An exposed tyrosine on a helix stands out at this site on a pentapeptide repeat-containing protein from Spiroplasma. The starting design, a 75-residue helical minibinder, gathers side chains from its second and fourth helices around that ring. All structures and outcomes here are computed, not measured, and real binding may differ.

Target sequence: MKTLKDMIKDLTGVTVEKEKINKYLESERLDLEGANLECVYLEDANLECADLRGADLEDANLRCADLKDADLRGANLKDANLECADLRGADLEDADLRGADLYGANLRGADLYGANLECVDLEDANLRGADLYGIKITKKQLEQLTIEED

Starting binder: MSEEFEKFKKKAKELAASQHLRAVLVFFQGGERAVRKYGVYSEEEFEMATDLFAELKSVMPPEKIEEFKEFLKED

Folding the sequences together gives this model.
């Protein structure tokens, strides 16, 4: 199977290991602002500190992705799978999360100011310290959140 | 070819046209994981998509490719 490493060699003439590719992706804030990432497979992806402002992540698979300190302001995350994702410190201000799966996600310290959380699965999500001012949720979700904040 | 692979190819072309090299790299890392861990595409299908990487030279600003190349050579 031709790998990403082989593709990079074809593009640049340089042979590298996975770790060097990851260092490149981490060397600057990953710029994905406005990117069309609808329906993409990003399970286990390292997106720490990524700039995802206004990105379209509708239906994306972000299960267990590392989104710590990512900038997701205004991102479209409708129906995205964020199960067990690490969103600690992420900025989700005005993000559209309708229908997203956040089961077991770590949202500690995340900024959810004005985010749309209608129909979101927040079971087992860690919302300690998150900014929830102005979120849109249903009455059923509100009841669920107050129980789990114990 | 599968419906899932056709969607992958379409998205790869869209990302290449956006000139976001890091986005393209992240996307293909995801595709490789999808094949290796989950079998969403066949290995043959994924290899056919790798020809899309050759198109990066035609759409990506040469300076971005050179910056990437220089990074790969340094410690």
């Amino acid at each position: 199977m031709k790998t990403l490493k082989d593709m990079i060699k074809d593009l640049t003439g340089v042979t590298v290991e996975k770790e060097k590719i990851n260092k490149y992706l981490e060397s600057e804030r990953l710029d994905l602002e406005g990117a069309n990432l609808e329906c993409v497979y990003l399970e286990d992806a390292n997106l720490e500190c990524a700039d995802l402002r206004g990105a379209d992540l509708e239906d994306a698979n972000l299960r267990c992705a590392d989104l710590k300190d990512a900038d997701l302001r205004g991102a479209n995350l409708k129906d995205a799978n964020l199960e067990c994702a690490d969103l600690r410190g992420a900025d989700l201000e005005d993000a559209d999360l309708r229908g997203a799966d956040l089961y077991g996600a770590n949202l500690r310290g995340a900024d959810l100011y004005g985010a749309n959380l209608e129909c979101v699965d927040l079971e087992d999500a860690n919302l300690r310290g998150a900014d929830l001012y102005g979120i849109k949720i249903t009455k059923k979700q509100l009841e669920q959140l107050t129980i789990e904040e114990d | 070819m599968s419906e899932e692979f056709e969607k992958f190819k379409k998205k790869a072309k869209e990302l290449a046209a956006s000139q976001h090299l890091r986005a393209v790299l992240v996307f293909f890392q995801g595709g490789e994981r999808a094949v290796r861990k989950y079998g969403v595409y066949s290995e043959e299908e994924f290899e056919m998509a790798t020809d899309l990487f050759a198109e990066l030279k035609s759409v990506m600003p040469p300076e971005k490719i050179e910056e990437f190349k220089e990074f790969l050579k340094e410690d």

Every substitution is made in the binder, on the best design so far, called the parent.

The first trial changes tyrosine 38 to histidine, where the tyrosine hydrogen-bonds to target Glu43. Predicted binding stays level. Histidine keeps that bond and touches target Tyr41, so either polar ring seems to serve.

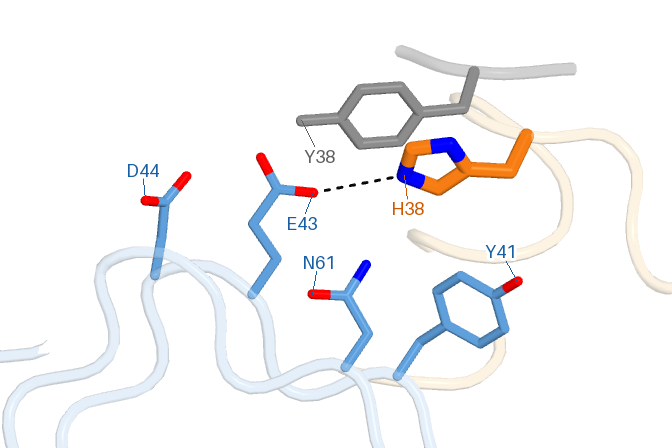
Tyrosine 38 (gray) to histidine (orange), with target Tyr41, Glu43 and Asp44 (blue). Here and below, any dashes link polar atoms that lie close in one sampled model; the text goes by what most predictions agree on, which may be fewer bonds.

Next is phenylalanine 68 to tyrosine, on helix 4, where the ring lies against target Ile8, Thr12 and Tyr24. The result is a looser predicted binder than the parent. No reliable bound arrangement emerges; the added hydroxyl may be hard to bury in this largely nonpolar patch.

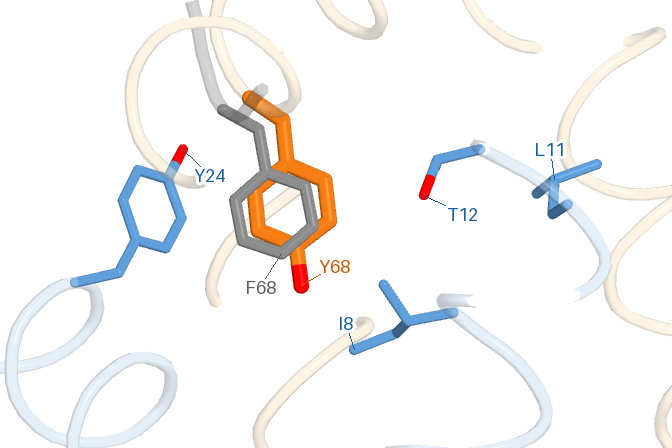
Phenylalanine 68 to tyrosine, with target Ile8, Thr12 and Tyr24.

Arginine 22 to aspartate reverses a helix 2 charge that pairs with target Glu28, amid hydrogen bonds to Ser27 and the Tyr24 backbone. The variant's predicted affinity is maintained. Aspartate hydrogen-bonds to target Tyr24 and the Asp31 backbone, which may offset the lost salt bridge.

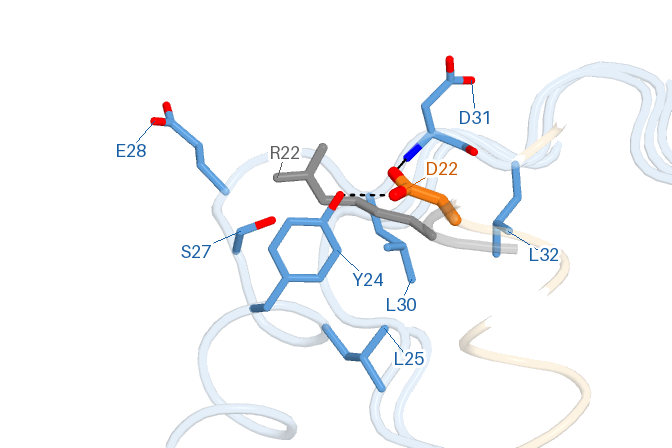
Arginine 22 to aspartate, with target Tyr24, Glu28 and Asp31.

The same substitution is then paired with glutamate 47 to aspartate, at a helix 3 position touching target Met1 and Lys2. Set against the parent, the variant is modelled as an equivalent binder. Asp22 bonds as before, and the shorter Asp47 still reaches the target's Lys2 backbone, apparently preserving what glutamate offers.

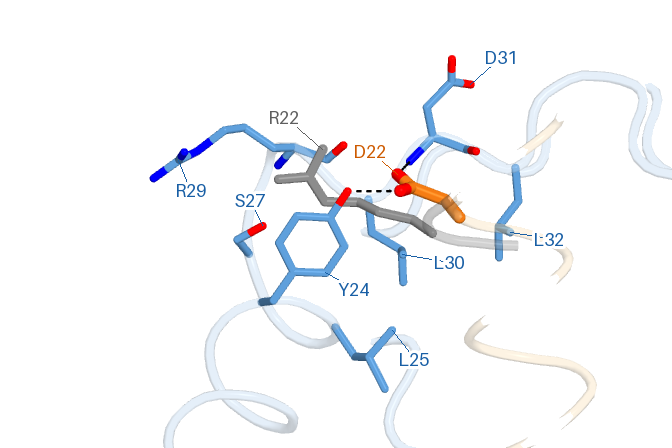
Arginine 22 to aspartate in the paired variant, with target Tyr24, Leu30 and Asp31.

Phenylalanine 53 to tryptophan enlarges a helix 3 ring seated among target Leu4, Met7, Ile8 and Leu11. Computed binding holds steady. Tryptophan leaves target Leu4 and Ile8 but meets Asp10 and hydrogen-bonds to the Met7 backbone, seemingly an even trade.

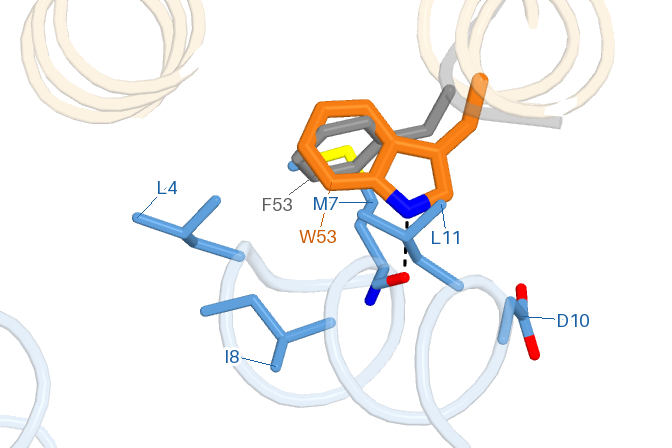
Phenylalanine 53 to tryptophan, with target Met7, Asp10 and Leu11.

Valine 26 to tyrosine and alanine 34 to valine come together on helix 2. The original valine touches target Leu25 and Leu30, and the alanine target Tyr41. The resulting binder is predicted to be as tight as the parent. Tyr26 exchanges target Leu25 for Asn46 and Leu47 while Val34 keeps the same partner, suggesting room for bulk but little reward.

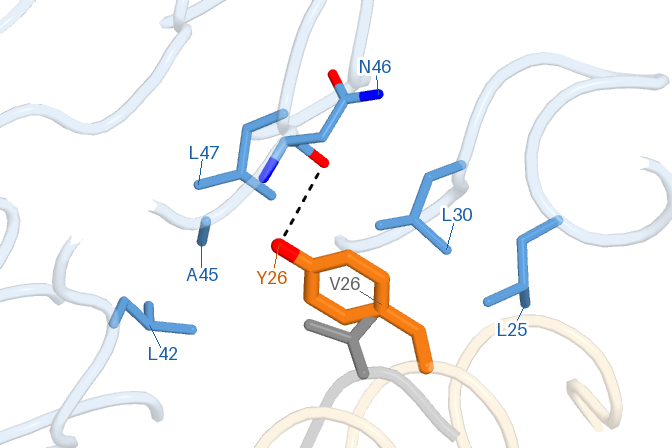
Valine 26 to tyrosine, with target Leu25, Leu30, Asn46 and Leu47.

Another trial combines lysine 37 to arginine with glutamate 43 to arginine. The lysine forms a salt bridge with target Asp44, and the glutamate rests on target Met1. Expected affinity is unchanged. Arg37 adds a bridge to target Glu43, perhaps too exposed to water to count for much, and binder Arg43 stays on target Met1.

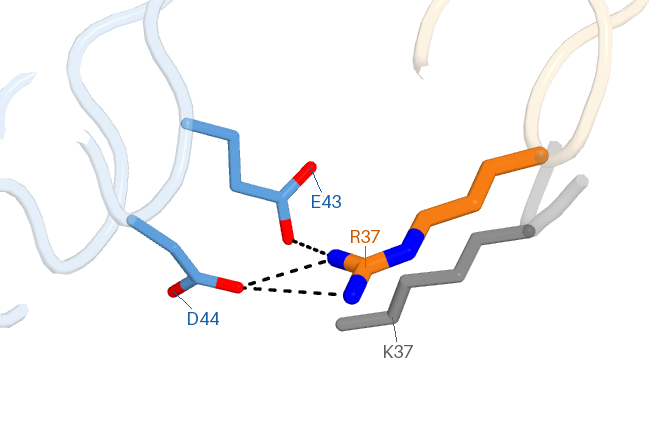
Lysine 37 to arginine, with target Glu43 and Asp44.

Leucine 15 to phenylalanine alters a helix 1 contact with target Leu37. Beside the parent, this is an equivalent binder in the prediction. The ring finds the same partner, so either hydrophobic side chain appears adequate.

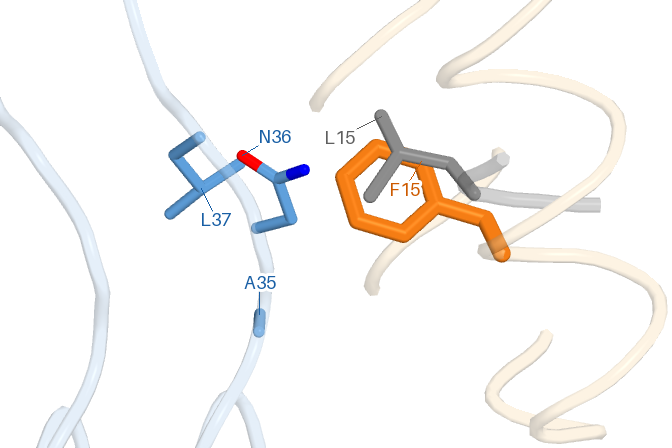
Leucine 15 to phenylalanine, with target Ala35, Asn36 and Leu37.

Lysine 11 to alanine shortens a helix 1 residue that hydrogen-bonds to target Asn36 and lies against Glu38 and Val40. Predicted binding rises, and this variant becomes the parent. Alanine touches only target Asn36, while binder Phe27 gains contact with target Leu37. Removing a long, charged chain may let the surfaces settle together more easily.

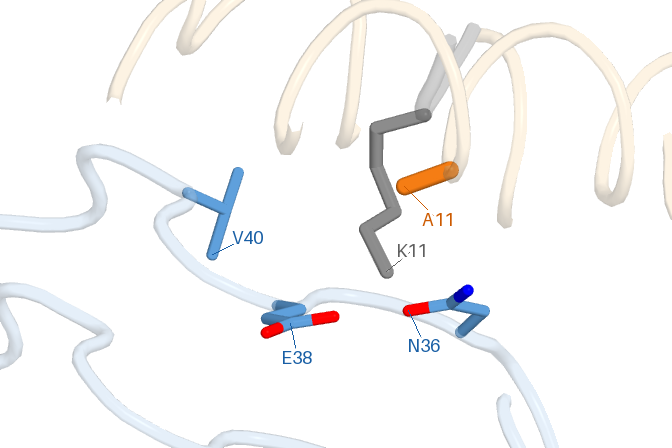
Lysine 11 to alanine, with target Asn36, Glu38 and Val40.

Leucine 15 to arginine follows, with the leucine now resting on target Ala35. The result is predicted to bind far more loosely than the parent, and it cannot be placed on the target with confidence. Since phenylalanine is tolerated in the earlier parent, charge is a likelier cause than bulk.

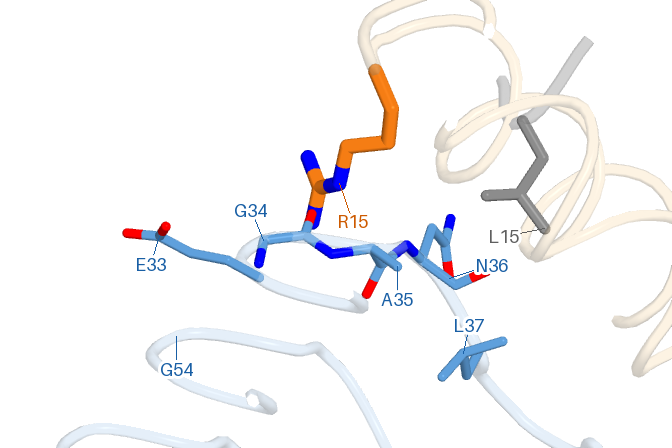
Leucine 15 to arginine, laid onto the parent's pose, with target Ala35, Asn36 and Leu37.

Leucine 72 to tyrosine changes a helix 4 contact with target Val14 and Val16. Computed affinity decreases sharply. Tyrosine leaves target Val14 and hydrogen-bonds to the Lys20 backbone, while binder Phe71 loses its own backbone bond and packing with that lysine. The larger ring probably displaces its neighbours.

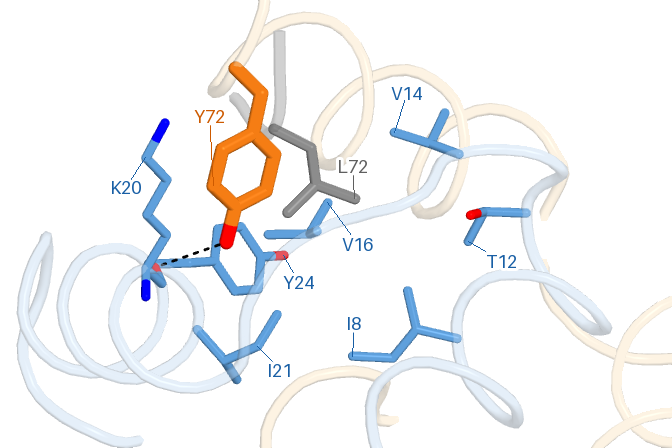
Leucine 72 to tyrosine, with target Val14, Val16 and Lys20.

Glutamine 29 to tyrosine replaces a helix 2 amide that touches target Leu4 and hydrogen-bonds to Asn22. Compared with the parent, the variant is a weaker predicted binder. The packing survives but the hydrogen bond does not, which plausibly explains the loss.

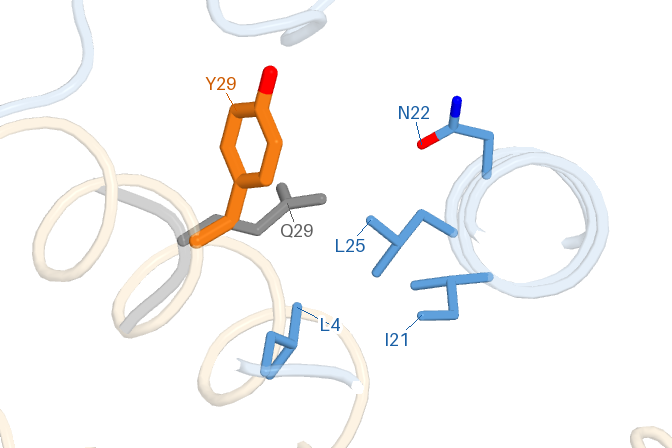
Glutamine 29 to tyrosine, with target Leu4 and Asn22.

Lysine 69 to leucine removes a charge from helix 4, where the lysine leans on target Thr12. Modelled binding drops steeply. There is no dependable complex to inspect, and the old contact alone does not explain so large an effect.

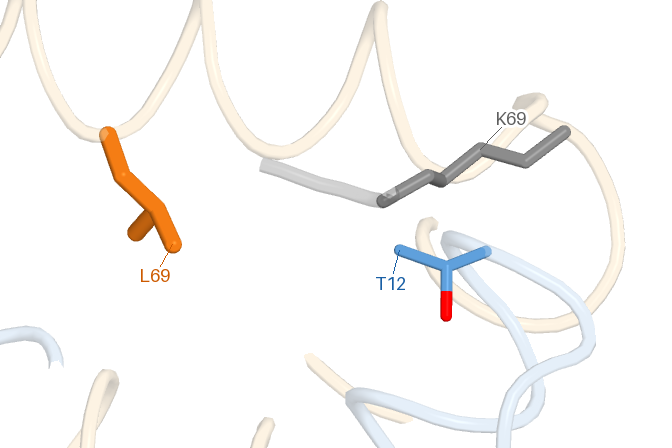
Lysine 69 to leucine, laid onto the parent's pose, with target Thr12.

The next trial evaluates glutamate 43 to glycine, at the helix 3 position against target Met1. The binder is expected to be far looser than the parent, and its placement is uncertain. Arginine is tolerated here in the earlier paired trial, so lost packing or glycine's tendency to weaken helices seems more likely than lost charge.

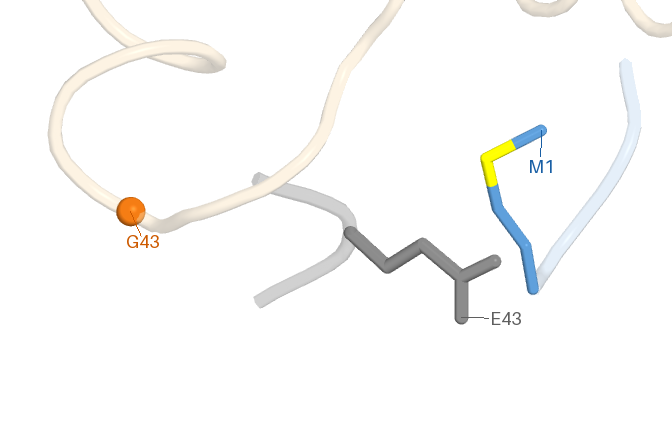
Glutamate 43 to glycine, laid onto the parent's pose, with target Met1.

Phenylalanine 46 to glutamine replaces a helix 3 ring lying on target Met1 and Met7. Predicted affinity increases greatly, and the substitution joins Ala11 in the parent. Glutamine keeps contact with target Met1 and hydrogen-bonds to its backbone, suggesting that this chain end suits a polar partner. Elsewhere, binder Glu4 and His20 gain hydrogen bonds to target Tyr41 and Asp31 respectively, which may contribute.

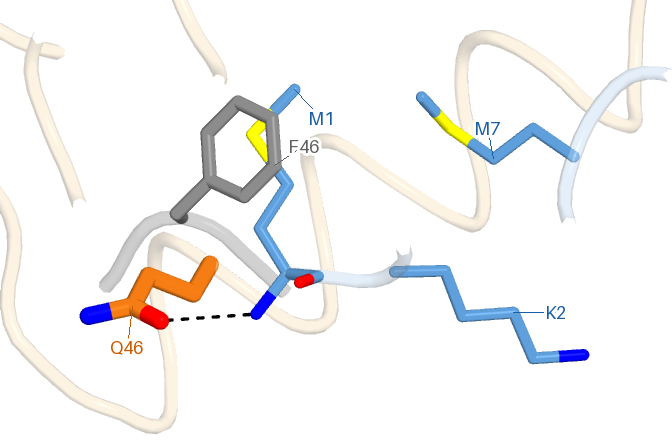
Phenylalanine 46 to glutamine, with target Met1, Lys2 and Met7.

Histidine 20 to asparagine comes with phenylalanine 27 to leucine. The loop histidine hydrogen-bonds to target Asp31, and the helix 2 ring touches target Val40. Set against the parent, the variant is a stronger predicted binder, and both substitutions are carried forward. Asn20 bonds to the target's Asp31 backbone, Leu27 stays on target Val40, and binder Tyr41 now meets the target's own Tyr41. The smaller side chains may fit better, but neither can be credited alone.

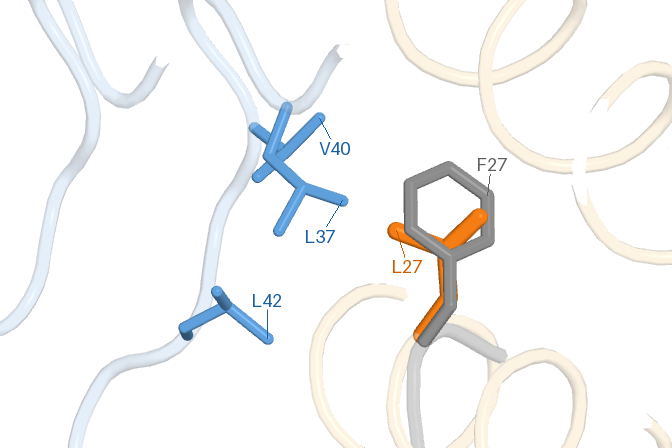
Phenylalanine 27 to leucine, with target Leu37, Val40 and Leu42.

Phenylalanine 8 to glutamate is tried with alanine 34 to arginine. The helix 1 ring only grazes target Val40, and the alanine sits against target Tyr41. Predicted binding falls a long way, leaving no trustworthy pose. Either new charge might be unwelcome beside these side chains, and the trial cannot separate them.

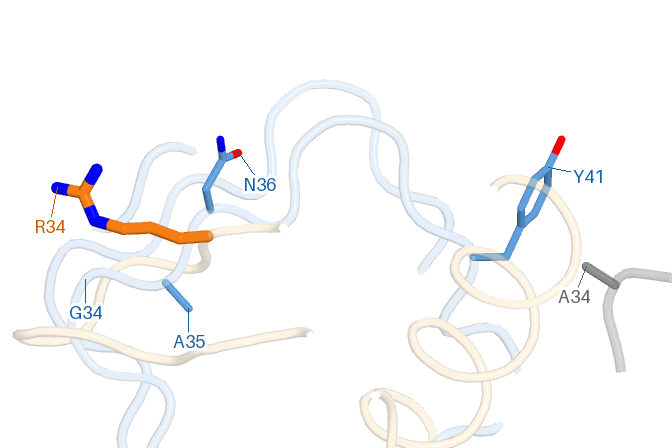
Alanine 34 to arginine, laid onto the parent's pose, with target Asn36 and Tyr41.

Isoleucine 65 to leucine reshapes a helix 4 contact with target Leu11. The result is computed to bind as tightly as the parent, which is retained. Leucine only brushes that target residue, suggesting a peripheral contact.

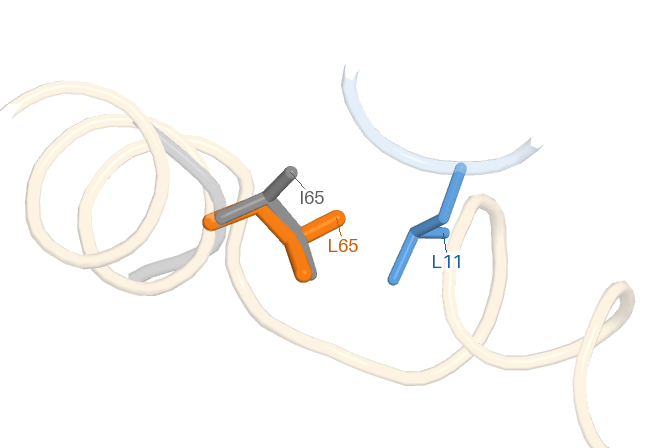
Isoleucine 65 to leucine, with target Leu11.

The best design overall carries lysine 11 to alanine, histidine 20 to asparagine, phenylalanine 27 to leucine and phenylalanine 46 to glutamine. It has a confidently modelled interface and is predicted to bind far better than the start.

Final binder: MSEEFEKFKKAAKELAASQNLRAVLVLFQGGERAVRKYGVYSEEEQEMATDLFAELKSVMPPEKIEEFKEFLKED

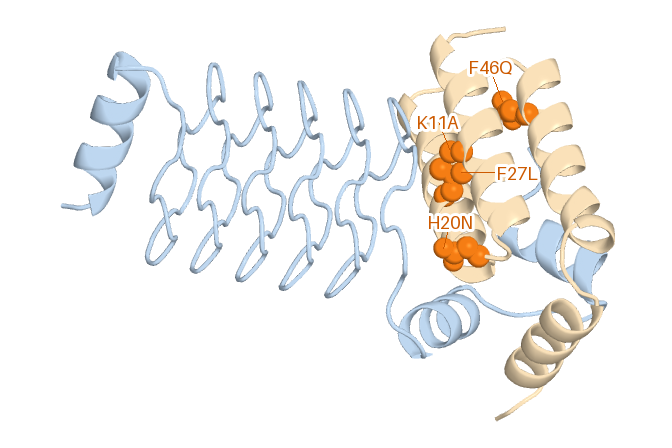
The final complex, with the target pale blue, the binder pale orange and the substituted side chains as orange spheres.

The predictions favor a hydrophobic core in which binder Leu21, Leu25, Phe53, Phe68, Phe71 and Leu72 cover the target around Ile8, Leu11, Val16 and Tyr24. Around it they favor amides that can hydrogen-bond, notably Gln46 to the target's Met1 backbone and Gln29 to target Asn22. Facing the target's loops, they prefer a small residue at binder position 11, a hydrophobic one at 15, and Asn20 with Leu27 as a pair. Binder positions 22, 38, 53 and 65 accept the alternatives tried without predicted gain. The binder changes they advise against are tyrosine at 29, 68 or 72, arginine at 15, leucine in place of Lys69, glycine at 43, and Glu8 combined with Arg34.